Client: Which surface does this nanobody cover on its target, a MarR-family transcriptional regulator from Paenibacillus?

Target: MQGDRGEGHPLGRLILELRRLERNPRHYGGIGPLTPTEIHTIDAIGREEGILMSELAARLGITKGAASQMIGRLEAKALVRRTPHPGDSRSVIVSLEEQGKVAHKAHEELHRSFYNHLRSELGAEGIRTFEEGVEKFIAFLRK

Starting nanobody: QVQLVESGGGLVQPGRSLRLSCAASGYSLSRAFVAWYRQAPGKQRELVASISRDNKAYYADSVKGRFTISRDNGKNTVYLQMNSLKPEDTAVYYCNVITRNYWGQGTQVTVSS

The two are predicted to dock like this:
């Protein structure tokens, strides 16, 4: 295994861990396995209302075709469904099935648990500094 | 338990206006995809108007320019404003939450001299 934390850069290790999760996807509320991309797609759809496929694609920063393919995979897992828009035959509404809602809720709870743990270790000011650092990193990556 | 209740129907003369309301309990309409359908005796139910979660609206050709669908999140209610009513608008009007297939009981609109 890797040595102590002083030997690796935290951002490099984060990137490697994210790649590991893509190869070894997790279960959320007993639902899965789901990759990070799949569970964040479920997040973007939301538990209570549907979303137009075009709006989902925009939220995810991908083409409508790529969104449709991803939804097809989640549909095969019985986590989402498509409903034709009654007034516009070119529009599709995407919504979560019941198991998709279970996964969504479990993912929310995991994030809440993570932040509660982080707050107990770093305090409120530490959380702000962490989030600011993440935002600066995101901005750097976009250059 | 989810319930949709339509109201505002009645008997009116041609050229007059009515506003239909669809109030929900047990479910939030604030970002729901909601449609109004109507059914005249002996005819199939037909789409009248729908409103998407971002408040974009769609209308059947037969009502475009005369009817307006809108949403009031404070009252958890979707409206159908029906202007310049014609005898062919006579029907039972139904409210529907599209993605959940929830339906109300309907409200009668009769346009007659």
């Amino acid at each position: 295994m890797q040595g102590d934390r002083g030997e690796g850069h935290p951002l490099g290790r984060l990137i490697l861990e994210l790649r590991r999760l893509e190869r070894n996807p997790r279960h959320y509320g007993g639902i899965g396995p789901l990759t990070p991309t799949e569970i964040h797609t479920i997040d973007a759809i939301g538990r209570e209302e549907g979303i137009l496929m075009s709006e989902l694609a925009a939220r995810l920063g991908i083409t409508k075709g790529a969104a449709s393919q991803m939804i097809g995979r989640l549909e095969a897992k019985a986590l989402v469904r498509r409903t034709p828009h009654p007034g516009d035959s070119r529009s599709v509404i995407v919504s979560l099935e019941e198991q998709g809602k279970v996964a969504h809720k479990a993912h929310e709870e995991l994030h809440r648990s993570f932040y509660n743990h982080l707050r107990s270790e770093l305090g409120a000011e530490g959380i702000r500094t962490f989030e600011e650092g993440v935002e600066k990193f995101i901005a750097f990556l976009r250059k | 338990q989810v319930q949709l209740v339509e109201s505002g129907g009645g008997l009116v003369q041609p050229g007059r206006s009515l506003r239909l309301s669809c109030a929900a309990s047990g479910y939030s309409l604030s970002r729901a995809f909601v449609a109004w359908y109507r059914q005249a005796p002996g005819k199939q139910r037909e789409l009248v108007a729908s409103i998407s979660r971002d408040n974009k609206a769609y209308y059947a050709d037969s009502v475009k320019g005369r009817f307006t669908i809108s949403r009031d999140n404070g009252k958890n209610t979707v409206y159908l404003q029906m202007n310049s009513l014609k005898p062919e608008d006579t029907a039972v009007y139904y409210c529907n939450v599209i993605t959940r297939n929830y339906w109300g009981q309907g409200t009668q609109v009769t346009v007659s001299s």

Consultant: It covers an acidic stretch at E48 and E49, the hydrophobic I51 and L52, and neighboring strands carrying R81 and I93, joined by a loop that includes H85 to D88. Numbering is sequential along each chain, not an antibody scheme. All structures and effects here are predicted and may not reflect real binding.

Client: What affinity change is expected from R31→K with A32→S, in CDR1?

Consultant: None to speak of is predicted. S32 gains a hydrogen bond to the target's E49, while K31 has less contact with it than arginine does. The starting design remains the running best.

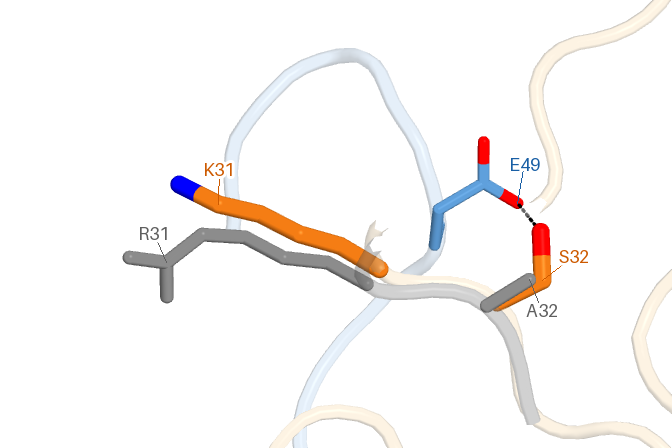
R31→K and A32→S beside the target's E49, with old side chains gray, new ones orange and target residues blue. The close-ups each come from a single predicted structure, whose polar contacts are dashed; some don't hold up in repeat predictions, and the text doesn't count them.

Client: Does the S50→V mutant, in CDR2, show enhanced affinity?

Consultant: Yes, enhanced, in the prediction. Serine only grazes the target's H85, whereas valine rests against it, probably giving the ring a better nonpolar surface. The binder's T99 also reaches the target's S95. V50 is carried forward.

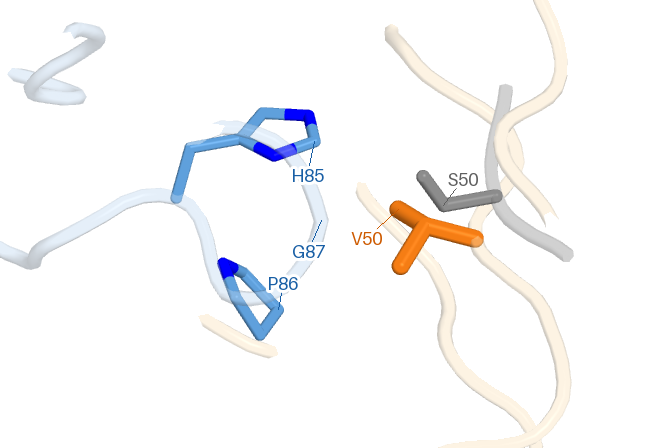
S50→V with the target's H85, P86 and G87.

Client: Is S28→T with V50→S better, worse or a tie?

Consultant: Worse, as modelled. T28 loses serine's faint contact with the target's E49, and S50 gives up the close fit against H85. Undoing the valine is the likely cause, though threonine may contribute.

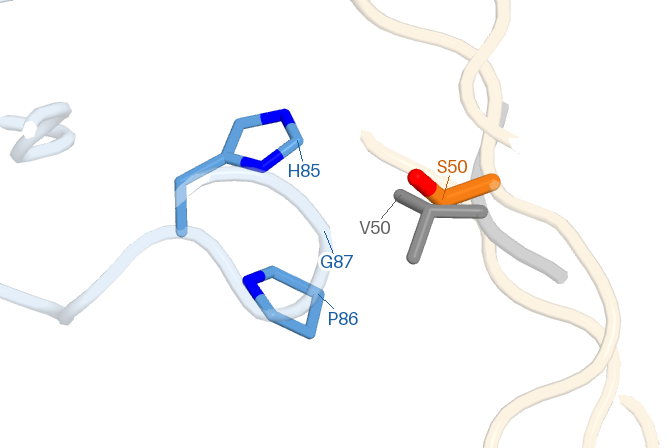
V50→S with the target's H85, P86 and G87.

Client: What's the likely effect of V50→Q?

Consultant: A large predicted loss in binding. The mutant has no reliable placement on the target. Glutamine may be too long and polar for the space valine fills beside the target's H85.

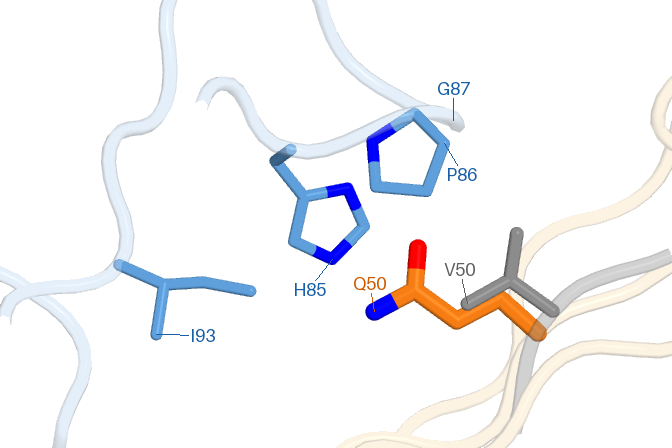
V50→Q with the target's H85, P86, G87 and I93.

Client: Would I98→F, in CDR3, tighten or loosen the grip?

Consultant: Loosen it greatly, by prediction. Isoleucine lies against the target's P86, and with phenylalanine no convincing complex emerges. The rigid ring plausibly crowds that loop.

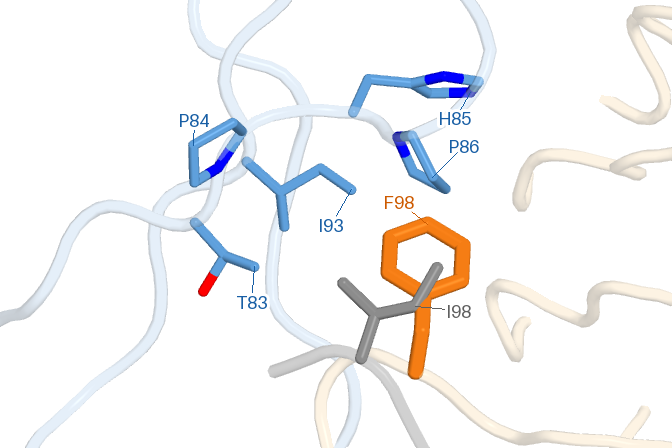
I98→F with the target's T83 to P86 and I93.

Client: What would you expect R53→I, in CDR2, to do to binding strength?

Consultant: Probably nothing. Arginine hydrogen-bonds to the backbone of the target's G50 but sits near the similarly charged R59. Isoleucine drops both and leans on E48, while the binder's S52 loses its bond to H85. Gains and losses may cancel, and R53 stays.

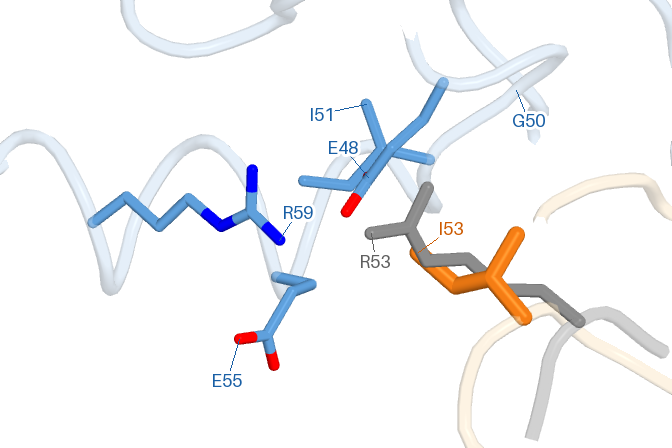
R53→I with the target's E48, G50, I51, E55 and R59.

Client: What affinity change is expected from R31→K alone?

Consultant: Essentially none is predicted. In the running best, arginine only brushes the target's E49, and lysine does the same with the same charge.

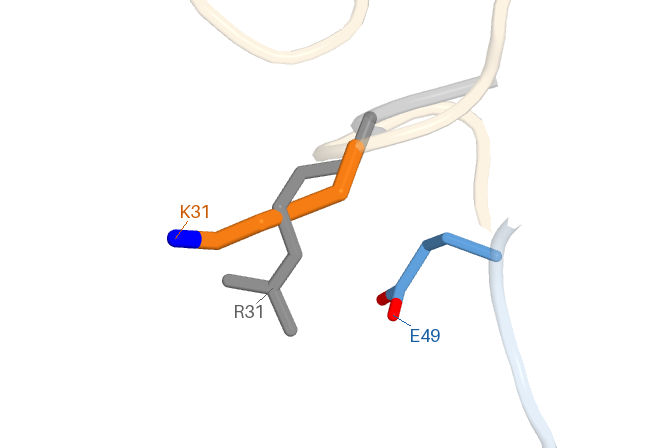
R31→K beside the target's E49.

Client: Does S28→H, in CDR1, enhance affinity over the running best?

Consultant: No, predicted affinity is comparable. Serine hardly reaches the target's E49, and histidine finds no lasting partner. Some binder contacts with H85 and D88 fade too, without evident cost.

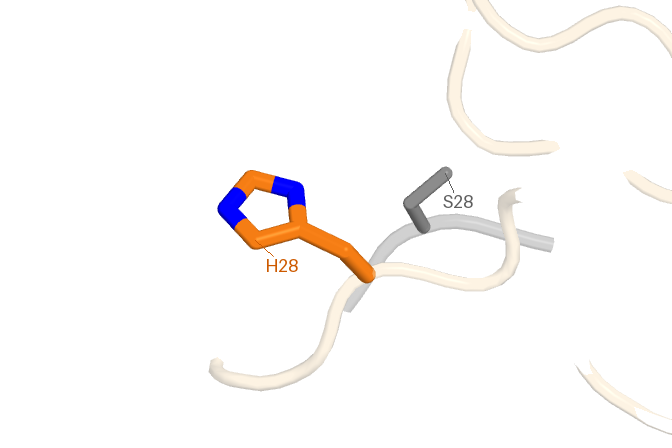
S28→H, with no target residue close enough to be drawn.

Client: How would you tag I98→L with R100→P, in CDR3: better, worse or tie?

Consultant: Worse, in the prediction. Leucine still meets the target's P86. Proline removes arginine's charge near the target's R81 and K101, but also its hydrogen bond to the L96 backbone. Between them, the binder's T99 loses its backbone bond to R81 and its contact with I93, which a new salt bridge from the binder's R53 to E48 apparently cannot offset. Proline may distort the loop, but neither substitution is isolated.

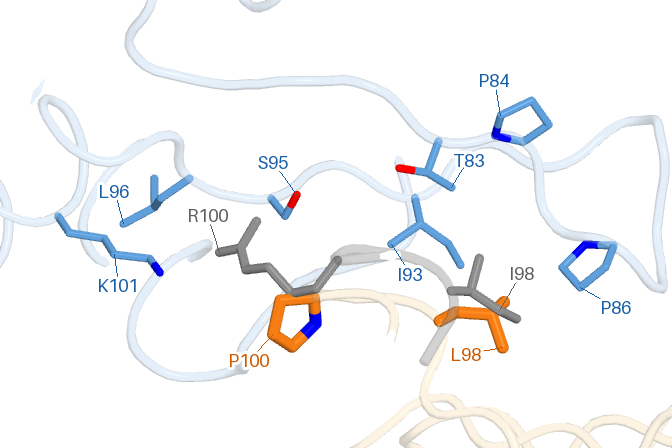
I98→L and R100→P with the target's T83, P84, P86, I93, S95, L96 and K101.

Client: What's the likely effect of F33→A, in CDR1?

Consultant: Likely a severe loss in binding, as no dependable complex is predicted. Phenylalanine spans the target's L52, H85 and I93. Alanine presumably leaves a hollow at the center of the interface.

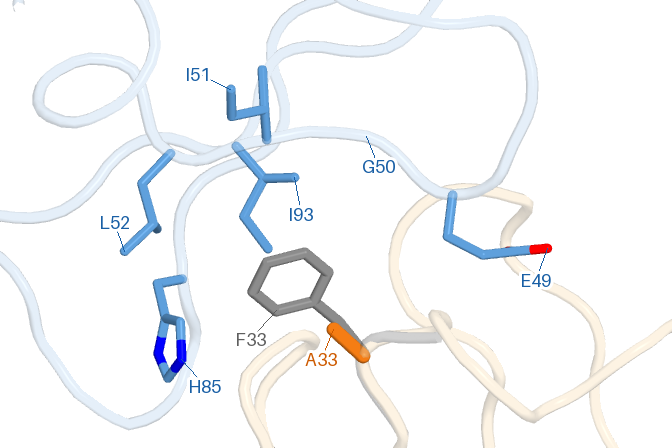
F33→A laid onto the earlier design's pose, with the target's E49 to L52, H85 and I93.

Client: Would A32→R tighten or loosen the grip?

Consultant: Neither, in the prediction. Arginine lies against the target's E49 as alanine does, forming no salt bridge despite the opposite charges. The binder's R53 pairs with E48, but its S52 loses the bond to H85.

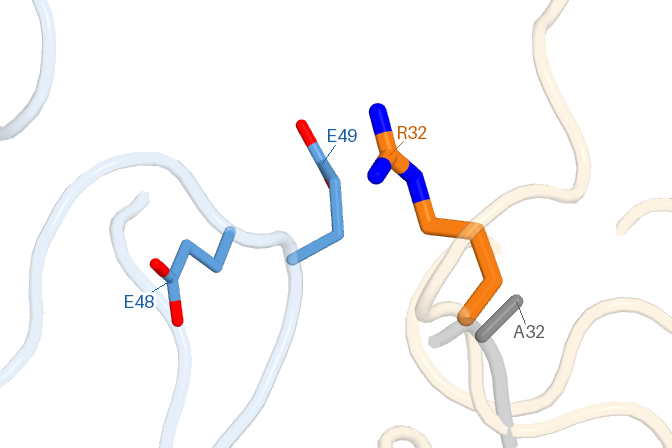
A32→R with the target's E48 and E49.

Client: What would you expect S52→D, in CDR2, to do to binding?

Consultant: Probably strengthen it. Both side chains hydrogen-bond to the target's H85, so the contacts alone don't explain the gain, but a carboxylate may be the stronger partner for histidine. D52 joins the running best, even with the binder's D54 now near the target's similarly charged E55.

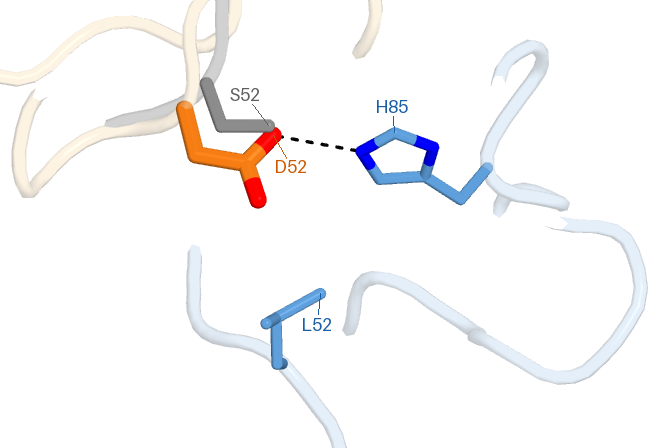
S52→D with the target's L52 and H85.

Client: What affinity change is expected from Y58→H, in CDR2?

Consultant: No meaningful change is computed. Tyrosine covers the target's H85, G87 and D88. The smaller ring keeps H85 and G87, suggesting that reaching D88 matters little.

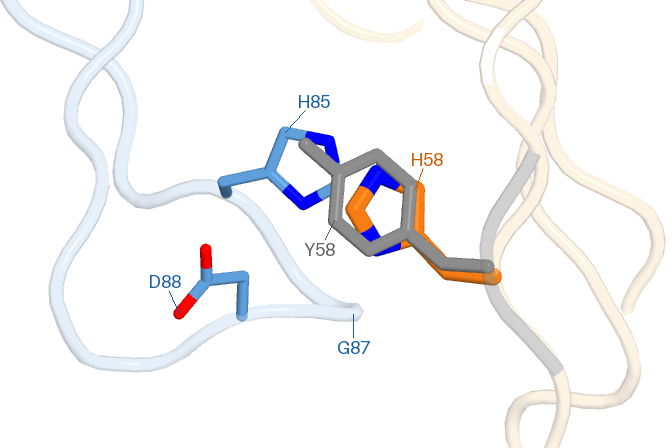
Y58→H with the target's H85, G87 and D88.

Client: Does V50→P enhance affinity?

Consultant: No, it is comparable, as modelled. Proline, also compact and nonpolar, keeps the contact with the target's H85. The binder's Y58 slips off G87 and D88, while its R53 gains a salt bridge to E55. Valine stays.

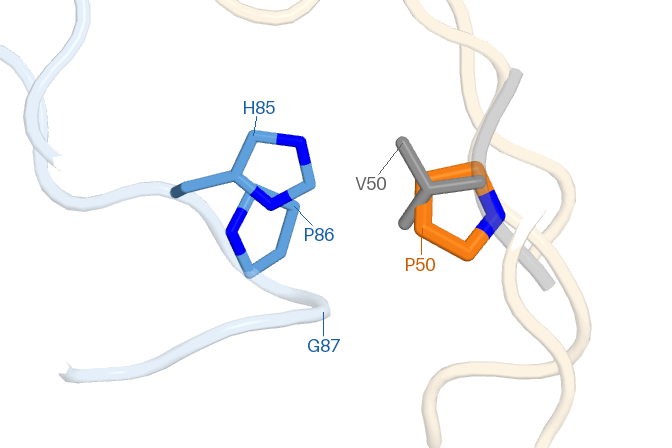
V50→P with the target's H85, P86 and G87.

Client: Is Y27→R, in CDR1, better, worse or a tie?

Consultant: A predicted tie. Tyrosine hydrogen-bonds to the target's E49, while arginine only skims it. That bond seems dispensable.

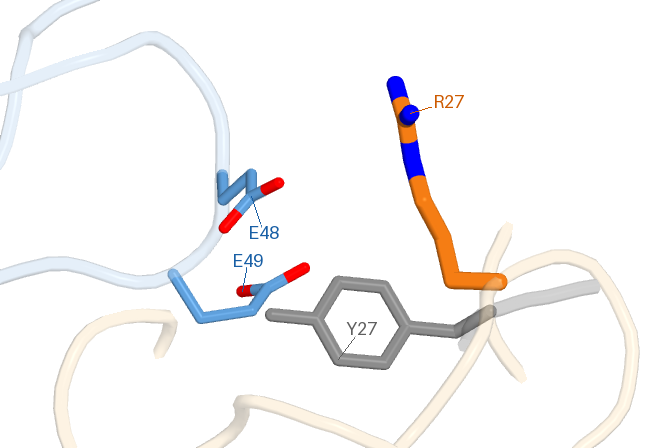
Y27→R with the target's E48 and E49.

Client: What's the likely effect of R53→K?

Consultant: Likely no real change in predicted binding. Lysine trades the bond to the target's G50 backbone for contact with E48 and I51 and a salt bridge to E55. Its positive charge remains near R59.

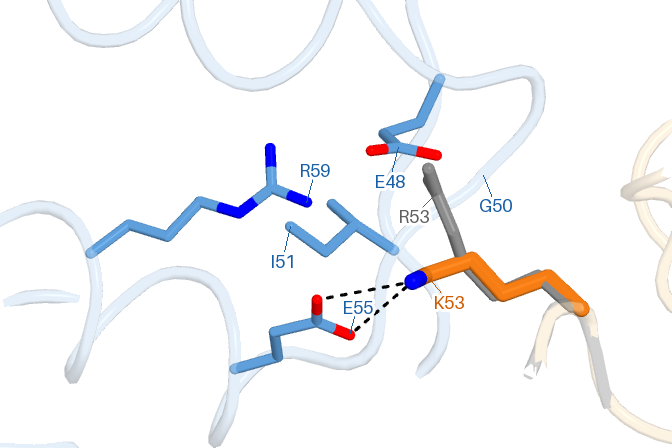
R53→K with the target's E48, G50, I51, E55 and R59.

Client: Would Y27→F with T99→V tighten or loosen the grip?

Consultant: Tighten it, by prediction. F27 lacks tyrosine's hydroxyl and loses hold of the target's E49. V99 keeps the backbone bond to R81 and shifts its side-chain contact from I93 to E49. The binder's R100 no longer sits near the target's R81 and K101, nor its D54 near E55, so reduced repulsion may help. Neither substitution can be credited alone, and both are kept.

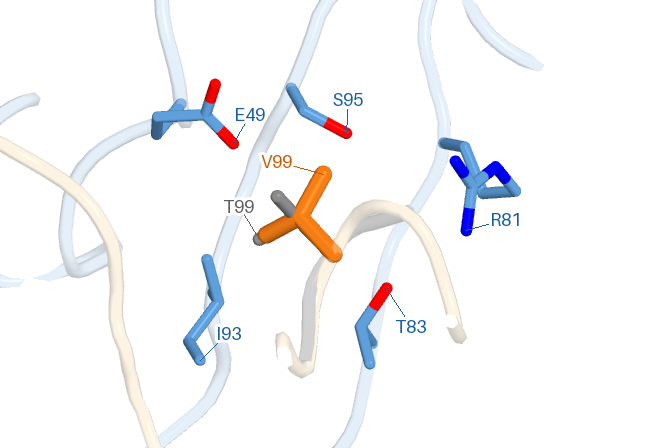
T99→V with the target's E49, R81, T83, I93 and S95.

Client: Which design is best overall?

Consultant: That last mutant, carrying Y27→F, S50→V, S52→D and T99→V. It is predicted to bind far better than the start, with a confidently modelled interface.

Final nanobody: QVQLVESGGGLVQPGRSLRLSCAASGFSLSRAFVAWYRQAPGKQRELVAVIDRDNKAYYADSVKGRFTISRDNGKNTVYLQMNSLKPEDTAVYYCNVIVRNYWGQGTQVTVSS

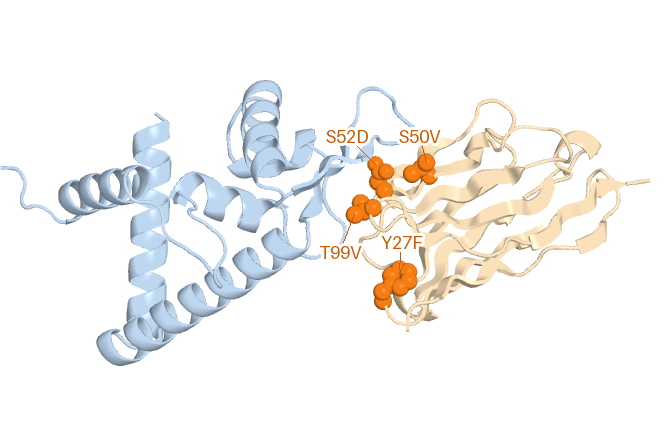
The final complex, with the target pale blue, the binder pale orange and side chains that differ from the start as orange spheres.

Client: So what does this target want from a binder?

Consultant: The predictions favor a close fit around its H85 and P86. On the binder, that means a large hydrophobic residue like F33 across the target's I51, L52, H85 and I93, a compact nonpolar one like valine or proline at 50, aspartate at 52 to hydrogen-bond with H85, and isoleucine at 98 against P86. Tyrosine or histidine serves at 58.

In CDR3, they favor keeping the backbone bond from 99 to the target's R81, with V99, introduced alongside F27, and R100 both meeting E49. Binder positions 27, 28, 31, 32 and 53 tolerate the single substitutions tried, and new salt bridges to the target's acidic residues bring no clear predicted gain. The predictions argue against alanine at 33, serine or especially glutamine at 50, phenylalanine at 98, and L98 combined with P100.